# A nanobody against an NTF2-family protein from Dyella, one substitution at a time

The only tryptophan in this binding site comes from a helix of the target and sits among phenylalanines and a tyrosine, forming a strongly aromatic patch. The target is a nuclear transport factor 2 family protein from Dyella, and the binder is a nanobody. None of these nanobodies was made or tested: the structures were modelled, and every effect on binding is a prediction.

Target sequence: MDAEIALPLLETYAAAWSEPDSVKRLKMLEATWVADGTYYDPHVEVVGHQALADYMQGFQGNVPGGHFVYTTKPDGHHNFFRTHWKLLNEAKATLHVGTSFVQFTEEGRIARVTGFFGEPAAA

Starting nanobody: EVQLVESGGGLVQPGGSLRLSCAASDYRVIIIYMGWYRQAPGKGREFVAAIDEKGDTNYADSVKGRFTISRDNSKNTVYLQMNSLRAEDTAVYYCAAIDSRDPFIMYWGQGTQVTVSS

Modelled complex:
């Protein structure tokens, strides 16, 4: 899967984290994820469009004005991609950083995201 | 489990100054982000100023040039120096923090009242 095809899907997925309209947020996930896709971070496992949309709504309540931007071009091989991101507030202050591993289906939909928070520890 | 304790609020005349402090009580975690929000009566909570672990600062346009945020990493404490105070700065000021473990949890203090009145 080419990075040029993956990028608009990843950007729509990232934008869903800051979409306040619950109907639009769900449609953004339906357009980018398979129905049984699984999101992981160190604290949760979330399966399916509605559950992920609800988790995103909880995030918006907890982190006012929070939104994600990618800080690197997506790179990957086969259907696996890695991404680096910043969490910004409405004034573009950096709240946090992280890395997400993304697995696409062969049909070009997100099947799995595995998120890692913070900078990797130095060796 | 991070607890934030604000201090330094009070009553001040227009044009006056106040210095707010916020100390984080759990030294076992790295605080990535510390910031100040405020809420005036009948309004939503709004962003004021923030500082990250690298010392980079951000300000709301309404406070630029009047407020200065700073950080003492040895005490896990953030300060907000508020100069040239105006009546519209009257609000409860809340400290907020995000630690290195979870970007999806913002910790909040109980708030400190700032009142600007002649």
């Amino acid at each position: 899967m080419d990075a040029e095809i993956a990028l608009p899907l990843l950007e729509t997925y990232a934008a869903a984290w800051s979409e306040p309209d619950s109907v639009k947020r769900l449609k953004m996930l339906e357009a980018t994820w398979v129905a049984d896709g699984t999101y992981y971070d160190p604290h949760v496992e979330v399966v399916g469009h509605q559950a992920l949309a609800d988790y995103m709504q909880g995030f918006q309540g907890n982190v006012p004005g929070g939104h994600f931007v990618y800080t690197t071009k997506p790179d990957g091989h086969h259907n696996f991609f890695r991404t680096h991101w910043k969490l910004l507030n409405e004034a573009k202050a950096t709240l946090h950083v992280g890395t997400s591993f993304v697995q696409f289906t062969e049909e070009g939909r997100i099947a799995r995201v595995t998120g890692f928070f913070g900078e990797p520890a130095a060796a | 489990e991070v607890q934030l304790v604000e201090s330094g609020g009070g009553l001040v005349q227009p044009g006056g100054s106040l210095r707010l402090s916020c100390a984080a009580s759990d030294y076992r975690v790295i605080i990535i982000y510390m910031g100040w929000y405020r809420q005036a009566p009948g309004k939503g909570r709004e962003f004021v100023a923030a500082i990250d672990e690298k010392g980079d600062t951000n300000y709301a346009d309404s406070v630029k040039g009047r407020f200065t945020i700073s950080r003492d990493n040895s005490k896990n404490t953030v300060y907000l120096q508020m100069n040239s105070l105006r009546a519209e700065d009257t609000a409860v000021y809340y400290c907020a923090a995000i630690d290195s473990r979870d970007p999806f949890i913002m910790y909040w203090g109980q708030g400190t009242q700032v009142t600007v009145s002649s």

Residues are numbered sequentially along each chain, so nanobody positions may differ from antibody numbering schemes.

The tryptophan is target Trp17. In the starting model, Phe104 in the nanobody's CDR3 lay against it and against target Tyr55, Phe59, Phe68 and Phe117. Around this patch the target offered a more polar rim, including His43, Asn62, Asn89 and His96, and a strand carrying Leu95. CDR3 made most of the contacts, with CDR1, CDR2 and a few framework residues adding the rest. Each mutant below was compared with the baseline, the best design so far.

## 1. p.Phe104Leu

The p.Phe104Leu mutant was predicted to bind the target worse than the baseline. Phe104, in CDR3, had touched five aromatic target residues, and its backbone had hydrogen-bonded to target Asn62. Leu104 kept Trp17, Tyr55, Phe59 and Phe117 but lost Phe68 and the hydrogen bond. Leucine is smaller and not aromatic, so it probably filled the patch less well. The baseline stayed as it was.

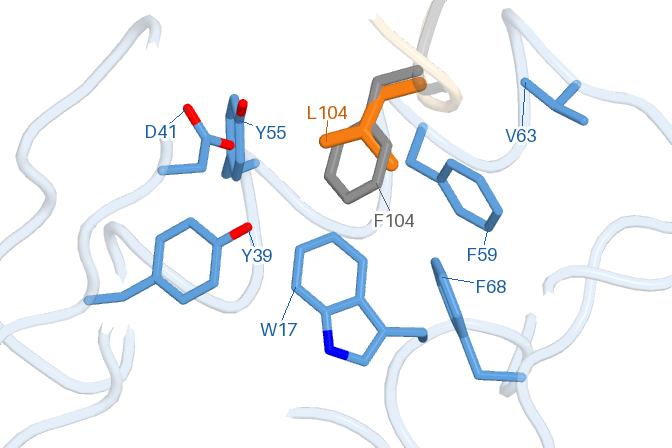
Close-up of p.Phe104Leu, with the old side chain gray, the new one orange, and target residues including Trp17, Tyr55, Phe59 and Phe68 blue. Each close-up shows one of several predicted models, with close polar atoms joined by dashes; only those that persist from model to model count as bonds in the text.

## 2. p.Lys54Phe

For p.Lys54Phe, predicted binding to the target was far lower. This CDR2 residue had no lasting contact with the target in the baseline, and the phenylalanine made none either. The contacts therefore do not explain the large drop. The substitution did remove a positive charge, which may have mattered. Lys54 was retained.

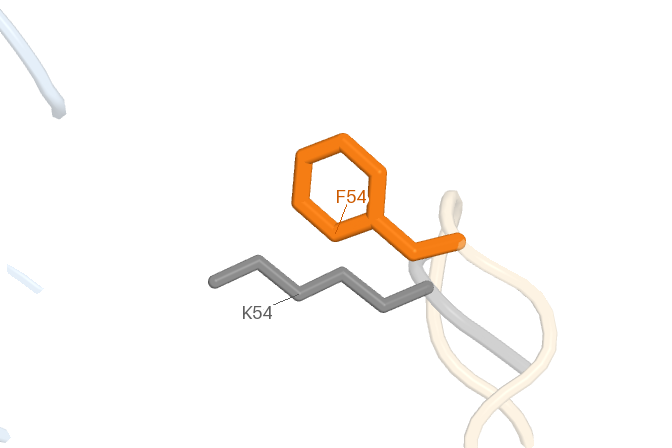
Close-up of p.Lys54Phe, where no target residue is close enough to be drawn.

## 3. p.Asp99Ser

The sequence containing p.Asp99Ser was predicted to bind the target more loosely. The backbone of Asp99, in CDR3, had hydrogen-bonded to target His96, whereas Ser99 only grazed that histidine. The neighboring Ser100 lost its own backbone hydrogen bond to His96. Further along the loop, the bond from Phe104 to target Asn62 gave way to a backbone-to-backbone one from Met106. The weaker hold on His96 is a likely reason for the loss, and the baseline was unchanged.

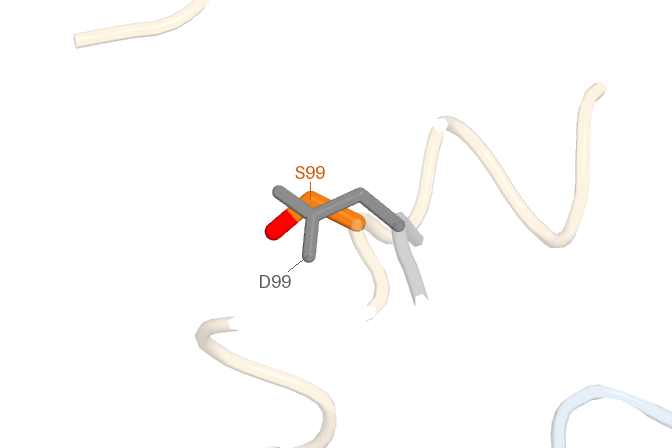
Close-up of p.Asp99Ser, where no target residue is close enough to be drawn.

## 4. p.Ser100Asn

The predicted ranking placed p.Ser100Asn about level with the baseline. Ser100, in CDR3, had used its backbone to hydrogen-bond to target His96. Asn100 lost that bond and merely skimmed the histidine. This suggests that the bond contributed little on its own. With no clear advantage, the substitution was not carried forward.

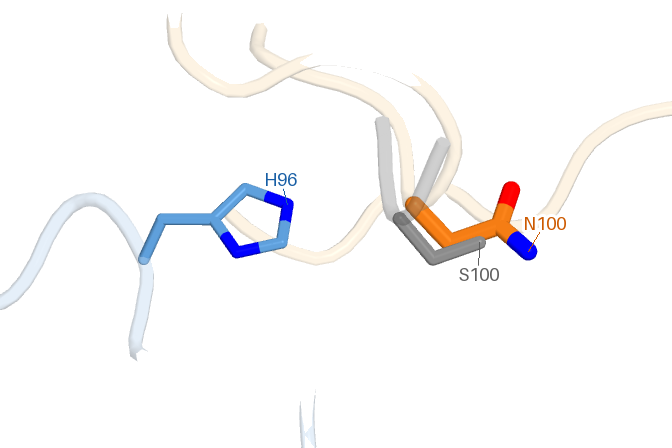
Close-up of p.Ser100Asn beside target His96.

## 5. p.Phe104Trp

In the modelled complex with the target, the p.Phe104Trp mutant bound far less favorably than the baseline. It kept an aromatic ring at the CDR3 position facing target Trp17, Tyr55, Phe59, Phe68 and Phe117. However, the model could not place the tryptophan reliably, so its contacts cannot be compared in detail. Tryptophan is larger than phenylalanine and may simply have been too big for the space. Phe104 was kept.

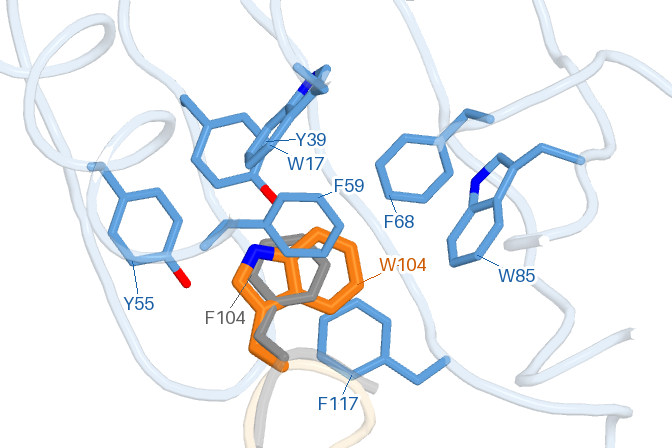
Close-up of p.Phe104Trp among target residues including Trp17, Tyr55, Phe59, Phe68 and Phe117.

## 6. p.Ile32Thr

The predicted consequence of p.Ile32Thr for complex formation with the target was a gain. In CDR1, Ile32 had rested against target His96. Thr32 kept that contact, and its side chain added a hydrogen bond to the backbone of target Leu95. Isoleucine has no polar side-chain group with which to form such a bond, so this is a plausible source of the improvement. The mutant became the new baseline, and Thr32 was carried forward.

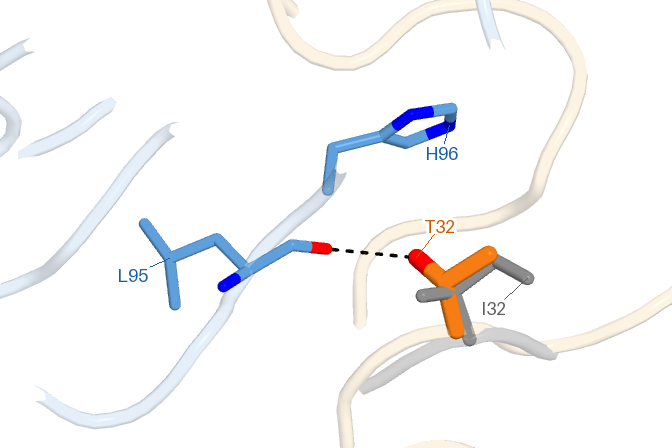
Close-up of p.Ile32Thr with target Leu95 and His96.

## 7. p.Glu53Phe

The p.Glu53Phe mutant was predicted to bind the target about as well as the baseline. Glu53, in CDR2, had no lasting contact with the target, and Phe53 gained none. Exchanging a negative charge for an aromatic ring thus made little predicted difference here. The baseline kept Glu53.

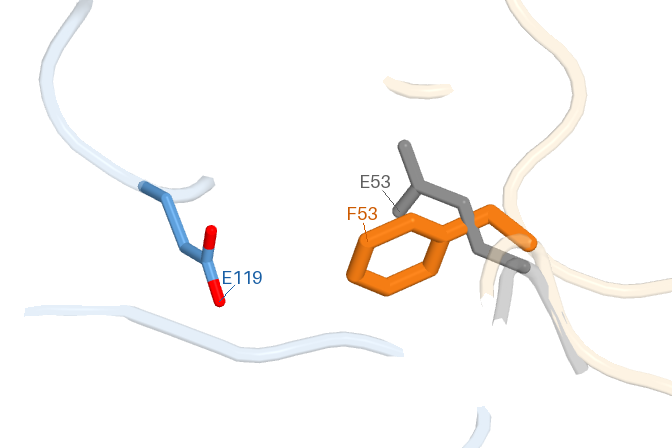
Close-up of p.Glu53Phe, with target Glu119 drawn nearby.

## 8. p.Ala50Glu

For p.Ala50Glu, predicted binding to the target was far lower. Ala50, in CDR2, had made only slight contact with target Ala93. The glutamate could not be positioned with confidence, so no new contact can be credited or blamed. A likely reason is that a longer, charged side chain was poorly accommodated where a small, nonpolar one had been. Ala50 stayed.

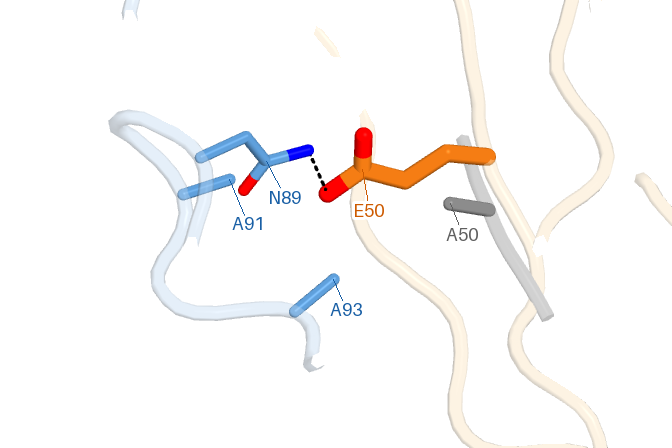
Close-up of p.Ala50Glu near target Asn89, Ala91 and Ala93.

## 9. p.Asp102Thr

The sequence containing p.Asp102Thr was predicted to bind the target more loosely. Asp102, in CDR3, had lain against target His43, but Thr102 scarcely reached it. Elsewhere the changes were mixed:

Met106 gained a backbone-to-backbone hydrogen bond with target Asn62 and contact with target Leu95, and Tyr37 gained a hydrogen bond to target Asn89. Ile98 lost its contact with Leu95, and the backbone bonds from Asp99 to His96 and from Phe104 to Asn62 disappeared. The weakened contact with His43 may have contributed to the loss. Asp102 remained in the baseline.

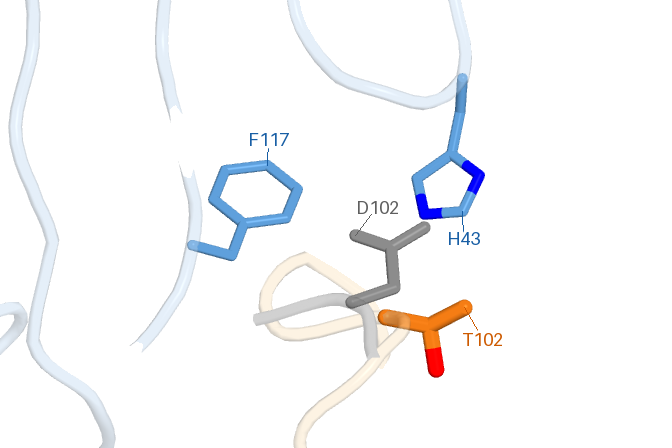
Close-up of p.Asp102Thr with target His43 and Phe117.

## 10. p.Ser100Glu

The predicted ranking placed p.Ser100Glu about level with the baseline. The backbone hydrogen bond from this CDR3 position to target His96 was present with either residue. The glutamate side chain added no recorded contact, which fits the absence of a clear change. Ser100 was kept.

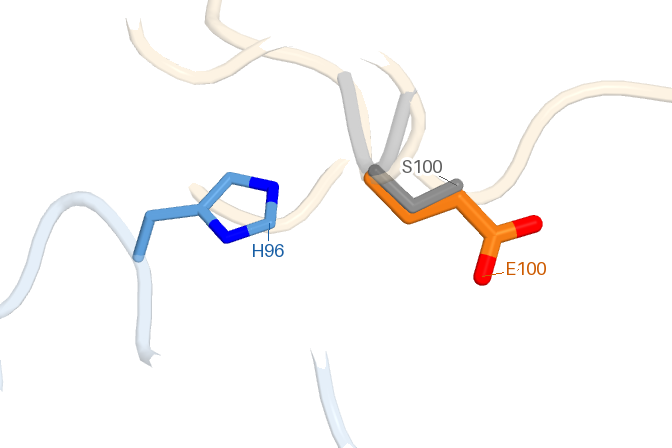
Close-up of p.Ser100Glu beside target His96.

## 11. p.Thr32Tyr

In the modelled complex with the target, the p.Thr32Tyr mutant bound about as favorably as the baseline. The CDR1 tyrosine gave up threonine's side-chain hydrogen bond to the backbone of target Leu95. It still covered target His96 and also reached target Val97. Nearby, nanobody Tyr33 lost its hydrogen bond to target Asn89. The wider contact of a larger aromatic side chain may have offset the lost bonds. Thr32 stayed in place.

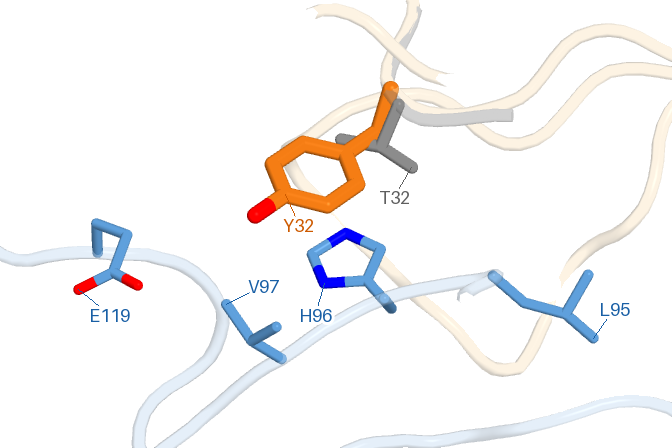
Close-up of p.Thr32Tyr near target Leu95, His96, Val97 and Glu119.

## 12. p.Asp102Arg

The predicted consequence of p.Asp102Arg for complex formation with the target was a gain. Asp102 had only lain against target His43, whereas Arg102 kept that contact and added a hydrogen bond to the same histidine. Met106 again gained its bond to target Asn62 and its contact with target Leu95, while the backbone bonds from Asp99 and Phe104 were lost.

Those four shifts had also accompanied the threonine at this position, so the stronger engagement of His43 is the likelier reason for the improvement. Arg102 joined Thr32 in the new baseline.

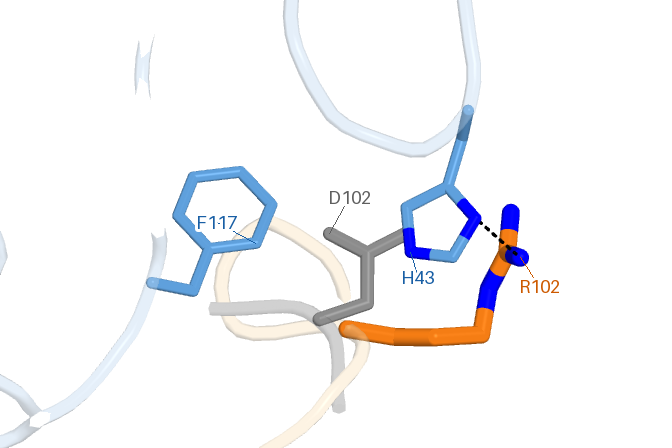
Close-up of p.Asp102Arg with target His43 and Phe117.

## 13. p.Pro103Thr

The p.Pro103Thr mutant was predicted to bind the target far worse than the baseline. Pro103, in CDR3, had nestled against target His96 and Phe117. Thr103 replaced those contacts with a backbone hydrogen bond to His96. The nanobody also lost the bonds from Thr32 to Leu95, from Tyr33 to Asn89 and from the Arg101 backbone to His43.

New contacts from Tyr37 to target Pro64, and from Met106 to target Asn62 and Val63, did not make up for this. Putting a more polar residue against Phe117 probably contributed. Pro103 was retained.

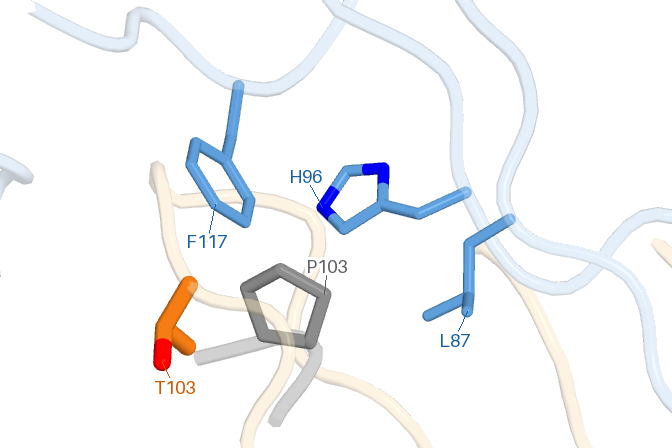
Close-up of p.Pro103Thr with target Leu87, His96 and Phe117.

## 14. p.Phe104Val

For p.Phe104Val, predicted binding to the target was far lower. Val104 still touched target Phe59 and Phe117 but lost Trp17, Tyr55 and Phe68. Thr32 and Tyr33 also lost their hydrogen bonds to Leu95 and Asn89. Met106 and Trp108 made new contacts around target Asn62 and Val63, without rescuing the design. Valine was probably too small to cover the aromatic patch, and Phe104 stayed.

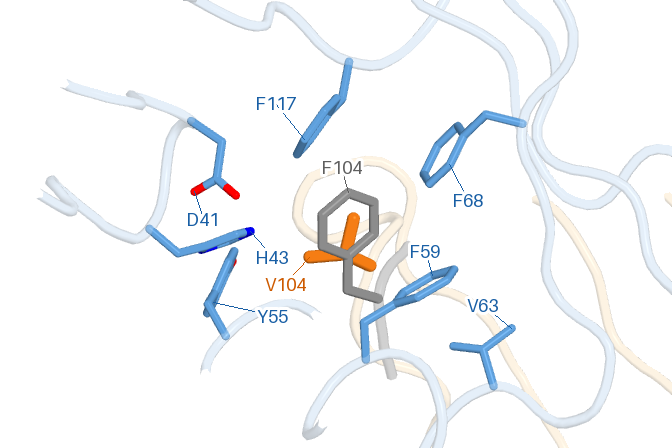
Close-up of p.Phe104Val among target residues including Tyr55, Phe59, Phe68 and Phe117.

## 15. p.Phe104Ile

The sequence containing p.Phe104Ile was predicted to bind the target much more loosely. Unlike valine, Ile104 touched all five aromatic target residues that Phe104 had touched. The hydrogen bonds from Thr32 to Leu95, from Tyr33 to Asn89 and from the Ser100 backbone to His96 were nevertheless lost. Tyr37 and Met106 gained some contacts. Isoleucine is not aromatic, so it may have matched the patch less well even while touching the same residues. The baseline did not change.

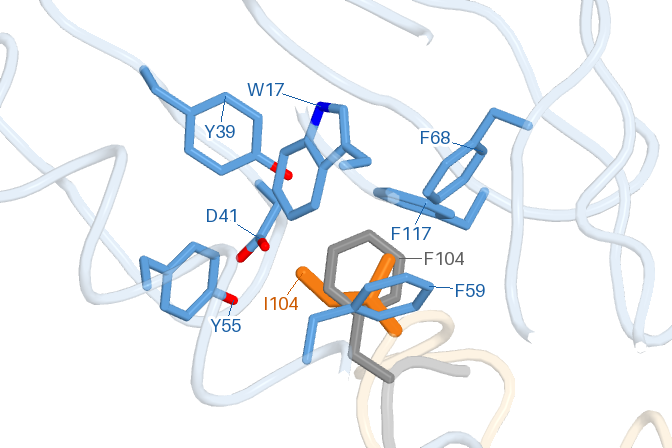
Close-up of p.Phe104Ile among target residues including Trp17, Tyr55, Phe59, Phe68 and Phe117.

## 16. p.Tyr33Phe

The predicted ranking placed p.Tyr33Phe above the baseline. Tyr33, in CDR1, had hydrogen-bonded to target Asn89 and rested against target Leu95. Phe33 kept the contact with Leu95 but, lacking the hydroxyl group, gave up the bond. A less polar ring may have suited Leu95 better, by more than the lost bond was worth. Phe33 was carried forward with Thr32 and Arg102.

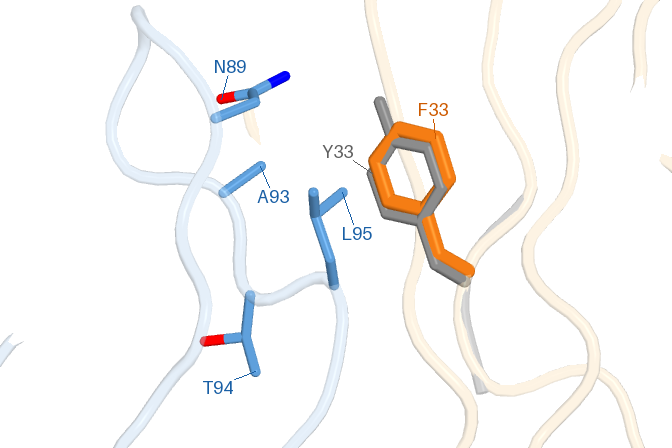
Close-up of p.Tyr33Phe with target Asn89, Ala93, Thr94 and Leu95.

## 17. p.Glu53Phe, on the updated baseline

In the modelled complex with the target, the p.Glu53Phe mutant bound about as favorably as the baseline. This time the CDR2 phenylalanine did find a partner, target Val97, where Glu53 had none. The added nonpolar contact seems to have been worth little overall. Glu53 was kept.

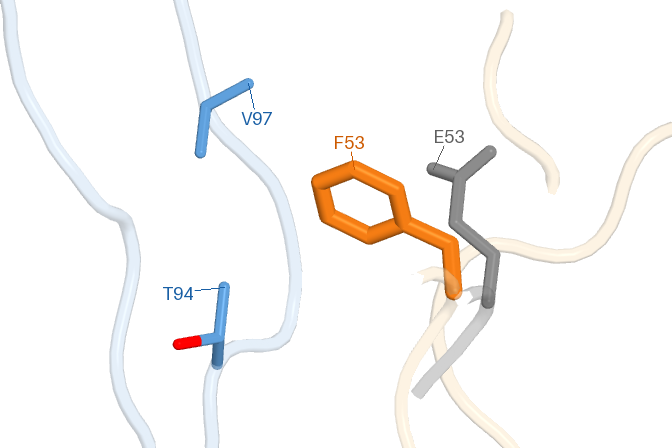
Close-up of p.Glu53Phe with target Thr94 and Val97.

## 18. p.Arg101Ile

The predicted consequence of p.Arg101Ile for complex formation with the target was a loss. The backbone of this CDR3 residue hydrogen-bonded to target His43 both before and after the substitution, so the recorded contacts do not explain the result. Losing arginine's positive charge is one possible cause. Arg101 was retained.

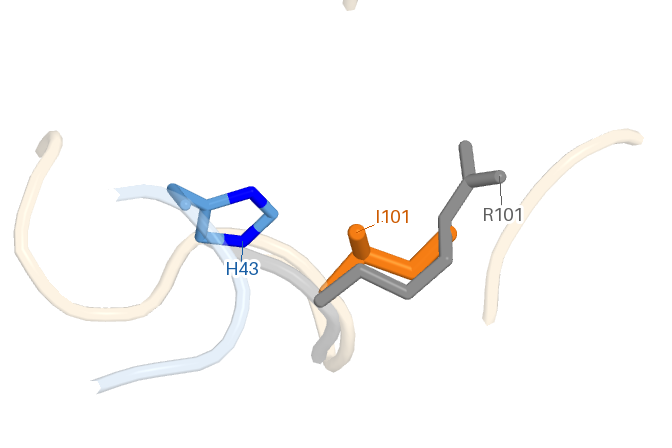
Close-up of p.Arg101Ile beside target His43.

## The best design

The best design carried p.Ile32Thr + p.Tyr33Phe + p.Asp102Arg and was predicted to bind the target far better than the starting nanobody.

Best nanobody: EVQLVESGGGLVQPGGSLRLSCAASDYRVIITFMGWYRQAPGKGREFVAAIDEKGDTNYADSVKGRFTISRDNSKNTVYLQMNSLRAEDTAVYYCAAIDSRRPFIMYWGQGTQVTVSS

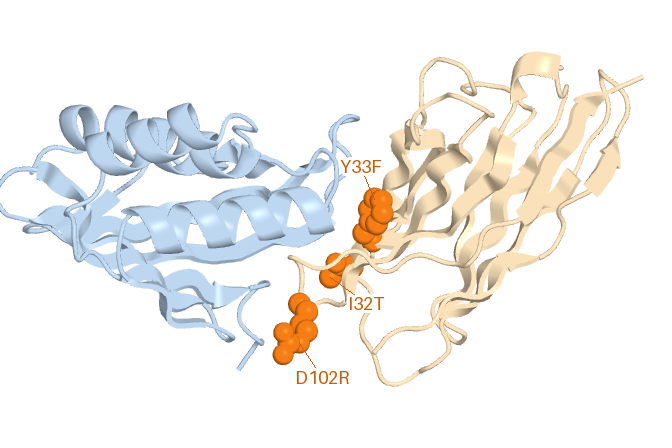
The whole final complex, with the target pale blue, the nanobody pale orange, and the side chains that differ from the start shown as orange spheres.

## What this target wants from a binder

The predictions favored an aromatic residue of the right size at nanobody position 104, facing target Trp17, Tyr55, Phe59, Phe68 and Phe117. Phenylalanine outperformed leucine, isoleucine, valine and the larger tryptophan. Beside it, proline at 103 suited target His96 and Phe117, and the one polar replacement tried there was costly.

At position 102, the predictions favored a long side chain that can both lie against target His43 and hydrogen-bond to it. Arginine improved on aspartate, while the shorter threonine fell behind it. Arginine at 101 and aspartate at 99 were also worth keeping, though each was tested with only one replacement.

In CDR1, position 32 accepted either threonine, which can hydrogen-bond to the backbone of target Leu95, or tyrosine, which spreads over His96 and Val97. Position 33 favored phenylalanine against Leu95, even at the cost of a hydrogen bond.

In CDR2, the predictions favored a small residue at 50 and lysine at 54. The final model pairs Lys54 with target Glu119 in a salt bridge, which makes a positive charge there sensible. That contact was absent when phenylalanine was tried, so the explanation remains tentative. Positions 53 and 100 tolerated the changes tried and offered little to gain.

The main things to avoid are a poorly fitting side chain at 104, a polar replacement for Pro103, and a bulky charge at 50. Counting hydrogen bonds is also a poor guide: one substitution lost a bond and was still predicted to improve binding, while another kept its bond and was predicted to weaken it.